The binder covers a mostly helical surface of the arginine repressor from Fournierella. This surface includes the target's first helix, where charged residues lie beside exposed leucines, and a largely nonpolar patch bordered by short loops. All structures and outcomes here are computed, so each verdict reflects a prediction and not a measured affinity.

Target sequence: MREERQKLILELILTQPVETQQQLMELLRQRGFHCTQATLSRDIRALHLYKSSVPGGVSRYAVNALDAVSENKDKLTSIARLGICSVDKVDNFIVIKTLPGMAKAICTCVDVLDDSERLVGRVPGNNTVLVVMRGPQEADEMCKTLEELVARRA

Starting binder sequence: SSLEEKIRKFAEALRKFSEALENKEFNSEKNREKRIELLFEFLKALGADDEAKESLKKFSNEQLDELAEGLRSLAIYILAKLQEKAAKQQ

Here is the predicted structure of the unmutated complex.
């Protein structure tokens, strides 16, 4: 399926250096995905992949972090939906209580929800995430987003 | 560098996690304990401690599948972010 193939493409380029489209096709074939070069070219464009080089090295496929998850944000936010116990706001601070052991994953999910200058910082504990927003209005908006995610438990 | 080592270790964790998820035995009720152990090991790669395992036991098999896909996507984001940082340091 297209979605599973595209996710595998992202994993392959992020977990090992992939220099050519032919290499990518071979890696996909080894994992059971058979596609044409035309299909793979369309995937590369759809995923916004680009060639990144290092001094003295070879170029390899790369992707920006937000592009890498743009079509999977709903799946990523399931971590927050399943693991958040409560969300409280005090001025520009948000305190997120989580199931034990899930705070770091949920903390990273906050970055995906807001990667702008409105998010000043965040600190995970074991079962608590402290989020600092630029001001109280920004904290209200993030808190509402988090509360809506939790309310959507199906 | 320490950033490159962090990238390599996390990439290995994601690769192992994804390969295990492609094994159809992951979705079997008979393998619920293995499913929980796989997710727990990946949460530990994200920095979780042993308490995370008890948290995973609260989820249904459908919720565990949902969490697995979410963690896969999160790991992709984390790796892309780390690689962006590495590119900036050059």
């Amino acid at each position: 399926m297209r979605e599973e193939r595209q996710k595998l493409i992202l994993e392959l380029i992020l977990t090992q250096p992939v220099e050519t489209q032919q290499q990518l096709m071979e890696l996909l074939r080894q994992r059971g995905f058979h596609c044409t070069q035309a299909t793979l070219s369309r995937d590369i464009r759809a995923l916004h992949l680009y060639k990144s080089s290092v001094p003295g090295g070879v170029s390899r496929y790369a992707v920006n972090a937000l592009d890498a998850v743009s079509e999977n944000k709903d799946k990523l936010t399931s971590i927050a939906r399943l693991g958040i116990c409560s969300v409280d706001k005090v001025d520009n601070f948000i305190v997120i209580k989580t199931l034990p052991g899930m705070a770091k994953a949920i903390c990273t999910c906050v970055d995906v929800l807001d990667d702008s200058e409105r998010l000043v910082g965040r600190v995970p504990g074991n079962n608590t995430v402290l989020v600092v927003m630029r001001g109280p209005q920004e904290a209200d908006e993030m808190c509402k987003t988090l509360e809506e995610l939790v309310a959507r438990r199906a | 560098s320490s950033l490159e080592e962090k990238i390599r270790k996390f990439a290995e964790a994601l690769r192992k996690f994804s390969e295990a998820l492609e094994n159809k035995e992951f979705n079997s009720e008979k393998n619920r304990e293995k499913r929980i152990e796989l997710l727990f090991e990946f949460l530990k790669a994200l920095g979780a401690d042993d308490e995370a395992k008890e948290s995973l036991k609260k989820f249904s098999n459908e919720q565990l599948d949902e969490l697995a896909e979410g963690l896969r996507s999160l790991a992709i984001y984390i790796l892309a972010k780390l690689q962006e940082k590495a590119a900036k340091q050059q």

The binder has 90 residues and makes most of its contacts through its fourth helix. Each design is made from, and compared with, the best design so far.

## Arginine at position 49

What happens when the binder's loop residue Asp49 changes to Arg? The design ranks about the same. Aspartate only grazes target Asn126, whereas the longer arginine rests against it, but binder Glu51 loses its hydrogen bond to that asparagine. The gain and loss may cancel, and Asp49 stays.

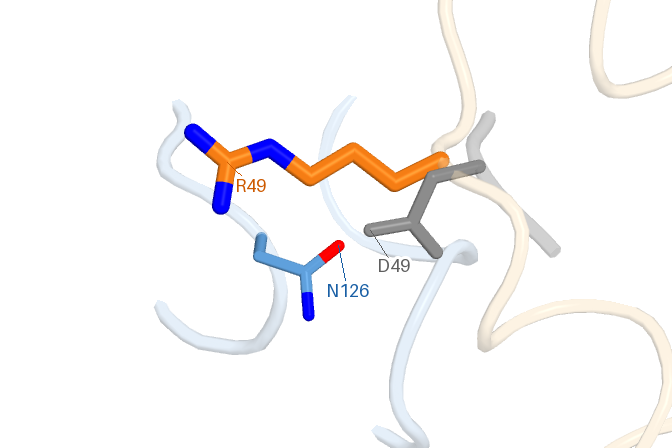
Asp49 to Arg beside target Asn126, with the old side chain gray, the new one orange and the target's residues blue. Here and below, any dashes link polar atoms that lie close in one sampled model; the text goes by what most predictions agree on, which may be fewer bonds.

## Positions 48, 51, 63 and 81

How does the binder fare with Ala48 to Tyr, Glu51 to Leu, Gln63 to Val and Lys81 to Met together? It is a poorer predicted binder, and the set is dropped.

The loop tyrosine reaches target Lys104 and Ala105 and hydrogen-bonds to Thr108. In the third helix, however, leucine cannot make glutamate's hydrogen bond to target Asn126, and binder Ala52 and Ser55 lose their hold on the target's Leu99 to Gly101 loop. In the fourth helix, valine keeps the contact with target Leu82, while methionine mostly slips off Ala65. Loosening of the third helix may be the cost, though no single change can be blamed.

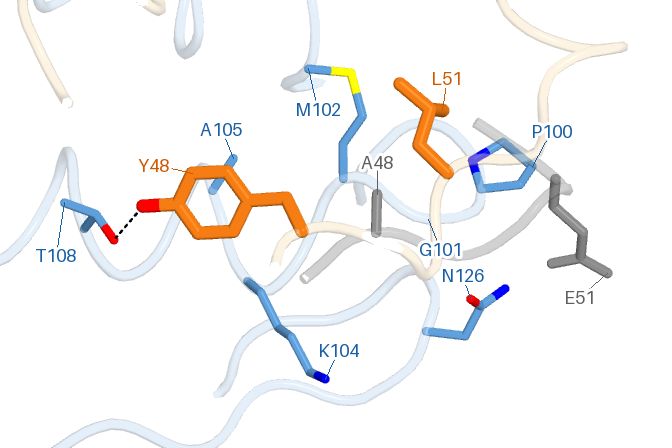
Ala48 to Tyr and Glu51 to Leu, with target Pro100, Gly101, Met102, Lys104, Ala105, Thr108 and Asn126.

## Glutamate at position 49

What about changing binder Asp49 to Glu? Predicted binding is essentially unchanged. The longer acid forms a salt bridge with target Lys104, and its backbone hydrogen-bonds to that of Gly101. Meanwhile, binder Leu74 loses contact with target Ala105, and binder Tyr77 with target Thr108. With either charge faring alike, this position seems permissive, and Asp49 stays.

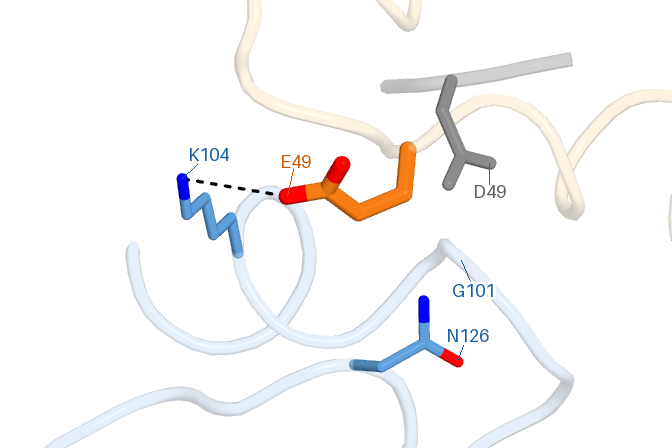
Asp49 to Glu, with target Gly101, Lys104 and Asn126.

## Tryptophan at position 72

What does Arg72 to Trp do in the binder's fourth helix? It is predicted to boost binding, and this becomes the best design so far.

Arginine forms salt bridges with target Glu4 and Glu11 but sits close to the positive Lys7. Tryptophan gives up those bridges and lies against Lys7, whose hydrocarbon stem suits an aromatic ring. Elsewhere, binder Glu69 moves away from the like-charged target Glu4 and touches Lys75, binder Tyr77 meets target Leu66, and binder Arg15 hydrogen-bonds to the backbone of target Thr15. Less repulsion and new packing plausibly outweigh the lost salt bridges.

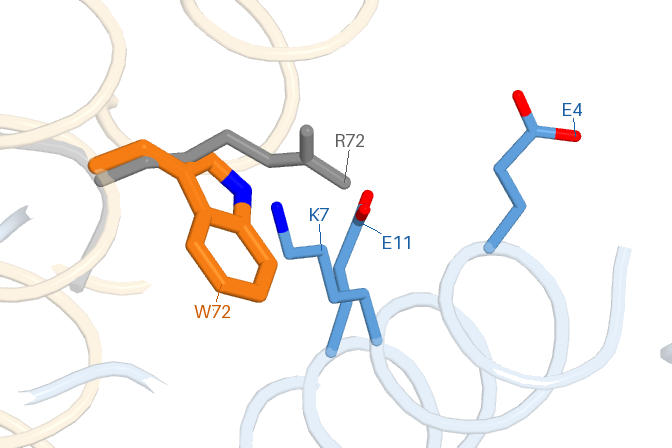
Arg72 to Trp, with target Glu4, Lys7 and Glu11.

## Tryptophan at position 76

One turn along that helix, what follows from Ile76 to Trp? The change is predicted to destabilize the complex, so isoleucine stays. Both side chains touch target Leu10 and Leu14, and tryptophan adds Glu11. But binder Ala80 loses target Leu14, and binder Glu69 loses target Lys75. The ring may be too bulky to let its neighbors sit close.

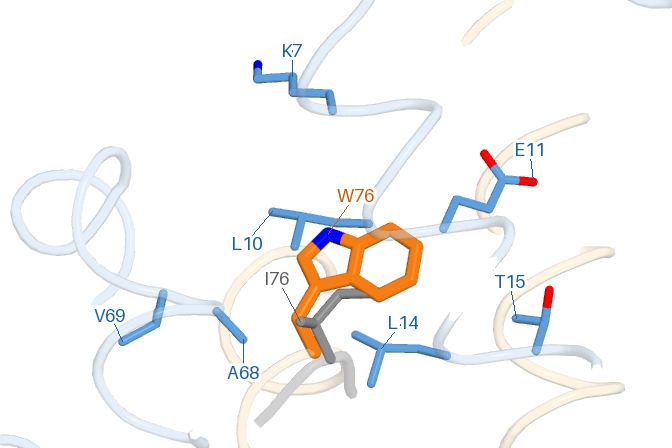
Ile76 to Trp, with target Lys7, Leu10, Glu11, Leu14, Thr15, Ala68 and Val69.

## Valine at position 76

And if binder Ile76 changes to Val? The ranking hardly moves, and the change is not kept. Valine holds target Leu14 and trades Leu10 for Ala68 and Val69, while binder Arg15 loses its hydrogen bond to target Thr15. Either compact, branched side chain appears to fit this nonpolar site.

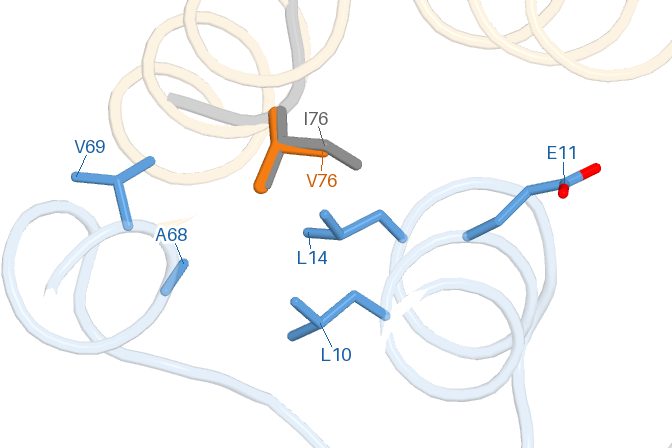
Ile76 to Val, with target Leu10, Glu11, Leu14, Ala68 and Val69.

## Serine at position 11

Does Ala11 to Ser, in the binder's first helix, matter? It makes little predicted difference, so alanine stays. Both small residues rest on target Thr15, and the added hydroxyl finds no hydrogen-bond partner on the target.

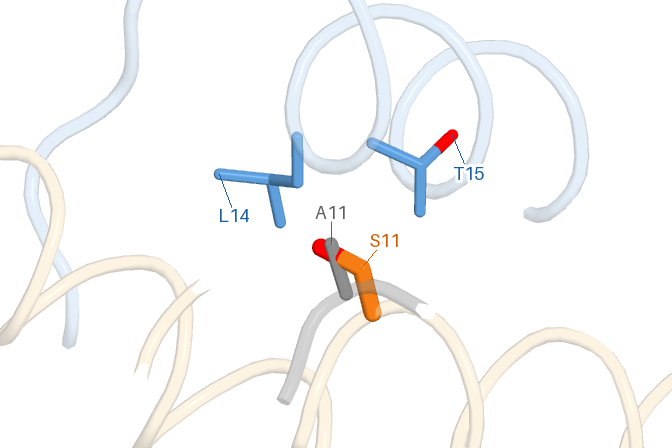
Ala11 to Ser, with target Leu14 and Thr15.

## Glycine at position 67

How does Leu67 to Gly affect the binder's fourth helix? The design is predicted to bind more weakly, and leucine is retained. Leucine packs against target Ile79, which glycine, lacking a side chain, only brushes. Binder Leu74 also loses Ile79, and binder Glu69 loses target Lys75. A gap over this nonpolar patch is a likely cause, and glycine's flexibility may also unsettle the helix.

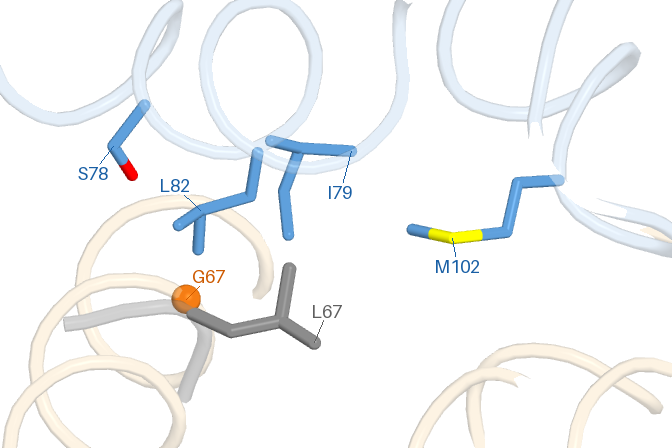
Leu67 to Gly, with target Ser78, Ile79, Leu82 and Met102.

## Positions 18, 76, 83 and 85

What comes of combining the binder changes Ser18 to Thr, Ile76 to Val, Gln83 to Asn and Lys85 to Glu? The design ranks higher and becomes the best design so far, carrying all four forward.

In the first helix, threonine replaces serine's hydrogen bond to target Glu11 with packing on Leu8 and Glu11. Binder Leu14 and Arg15 also settle against target Glu11, and binder Leu14 meets the target's own Leu14. In the fourth helix, valine touches target Leu14 and Ala68, asparagine keeps glutamine's hydrogen bond to the target Leu14 backbone, and position 85 has no lasting contact before or after. Closer packing of the two first helices may explain the gain. Valine alone made little difference, and the other changes cannot be separated.

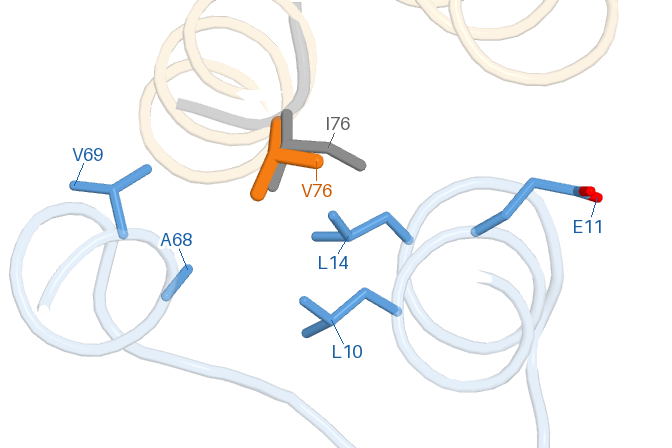
Ile76 to Val, with target Leu10, Glu11, Leu14, Ala68 and Val69.

## Positions 14, 18, 59 and 72

What comes of combining the binder changes Leu14 to Asn, Thr18 to Gln, Phe59 to Trp and Trp72 to His? Together they are predicted to diminish binding sharply, and none is kept.

The polar asparagine loses leucine's contacts with target Glu11 and Leu14, and glutamine leaves Leu8 and Glu11, only skimming Lys7. Binder Arg15 lets go of target Thr15, and binder Glu22 loses its salt bridge to target Arg31. At loop position 59, tryptophan keeps target Leu82 and Leu99 but misses Met102, while His72 still touches target Lys7. The first helix's lost grip is a plausible cause, although any of the changes could contribute.

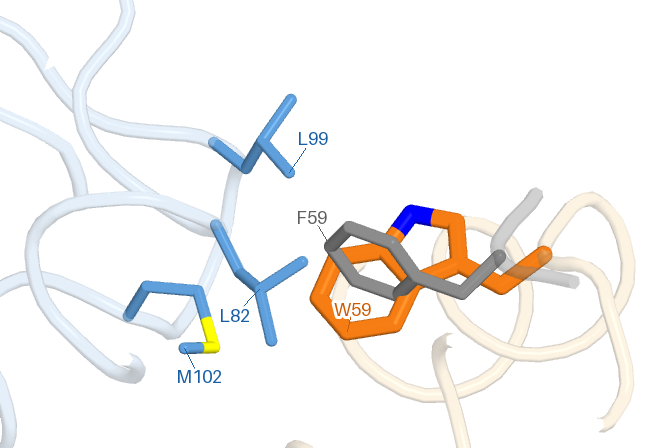
Phe59 to Trp, with target Leu82, Leu99 and Met102.

## Serine at position 51

What is the effect of Glu51 to Ser in the binder's third helix? The design ranks about level, and glutamate stays. Serine loses the packing on target Pro100 but still hydrogen-bonds to Asn126, which suggests that neither length nor negative charge is essential here.

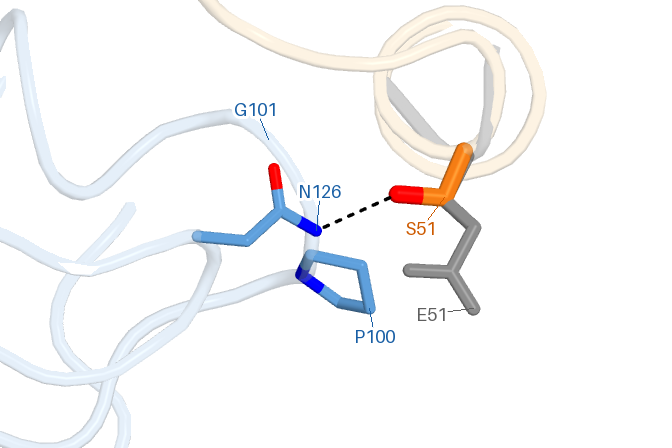
Glu51 to Ser, with target Pro100, Gly101 and Asn126.

## Aspartate at position 51

How about changing binder Glu51 to Asp? Predicted binding holds steady, so glutamate again stays. The shorter acid preserves both the contact with target Pro100 and the hydrogen bond to Asn126. Binder Asp49 also engages Asn126, with no evident benefit.

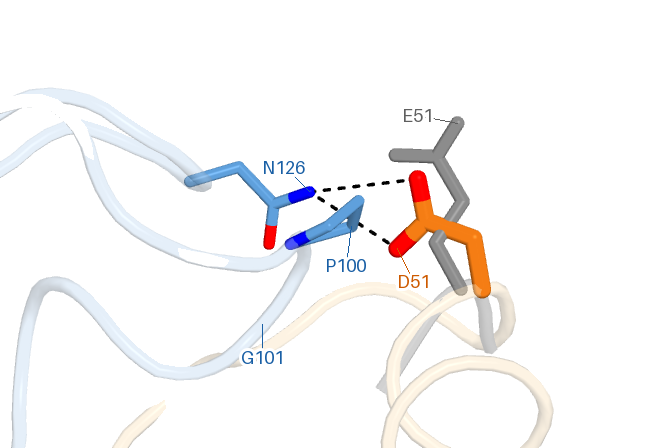
Glu51 to Asp, with target Pro100, Gly101 and Asn126.

## Alanine at position 71

What happens with Leu71 to Ala in the binder's fourth helix? The predicted complex is about as stable as before, and the change is set aside. Alanine scarcely reaches target Ile79, which leucine packs against. Binder Leu67 and Leu74 still cover that residue, perhaps making this contact dispensable.

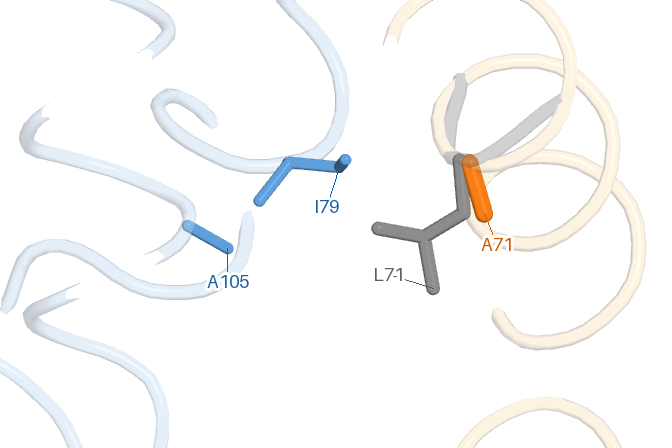
Leu71 to Ala, with target Ile79 and Ala105.

## Serine at position 48

Does changing the binder's loop residue Ala48 to Ser shift the ranking? Not appreciably, and alanine stays. Both touch target Gly101, and serine adds a hydrogen bond to its backbone. That bond may merely replace one to water.

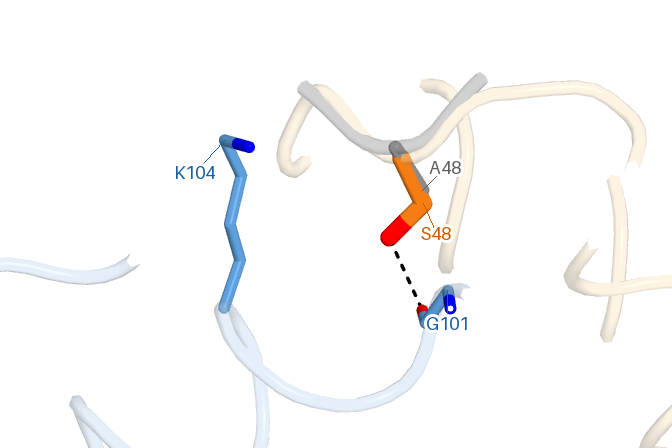
Ala48 to Ser, with target Gly101 and Lys104.

## Histidine at position 15

What does Arg15 to His do in the binder's first helix? It leaves predicted binding much the same, so arginine stays. Arginine lies against target Glu11 and Thr15 and hydrogen-bonds to the Thr15 backbone. Histidine gives up Thr15 and both touches and hydrogen-bonds to Glu11, apparently an even exchange.

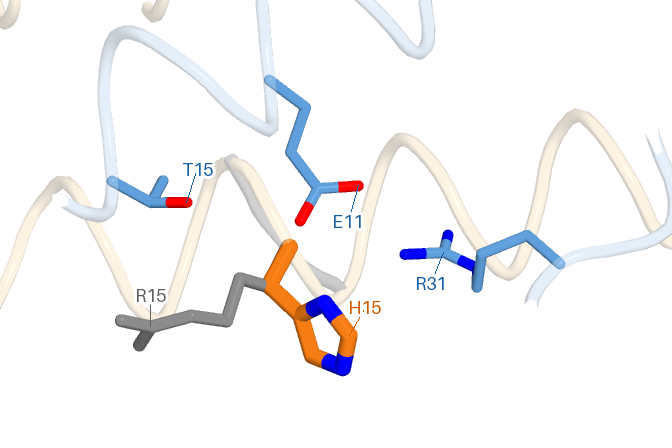
Arg15 to His, with target Glu11, Thr15 and Arg31.

## What the predictions favor

The best design overall carries Ser18 to Thr, Arg72 to Trp, Ile76 to Val, Gln83 to Asn and Lys85 to Glu. It ranks higher than the start, and its interface is predicted with confidence.

Final binder sequence: SSLEEKIRKFAEALRKFTEALENKEFNSEKNREKRIELLFEFLKALGADDEAKESLKKFSNEQLDELAEGLWSLAVYILAKLNEEAAKQQ

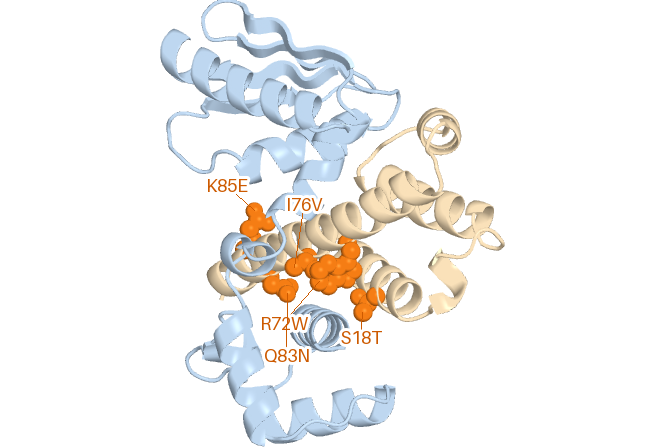
The whole final complex, with the target pale blue, the binder pale orange and the side chains that differ from the start as orange spheres.

Along the target's first helix, the predictions favor close packing. Binder position 72 does better with tryptophan against target Lys7 than with arginine. Position 76 suits isoleucine or valine against target Leu14. Binder Leu14 and Thr18 pack around target Glu11 in the best design, though their value is inferred only from grouped changes.

Over the nonpolar patch, the predictions favor keeping binder Leu67 on target Ile79, while Leu71 can shrink. Binder Phe59, Leu74 and Tyr77 also cover nonpolar target residues, but none is tested alone. Binder position 51 accepts glutamate, aspartate or serine, each hydrogen-bonding to target Asn126, and the single changes at positions 11, 15, 48 and 49 make little difference.

The predictions argue against tryptophan at binder position 76, glycine at 67, and combinations that loosen the binder's first or third helix from the target. They also give little reason to add a hydrogen bond or salt bridge at the expense of neighboring packing.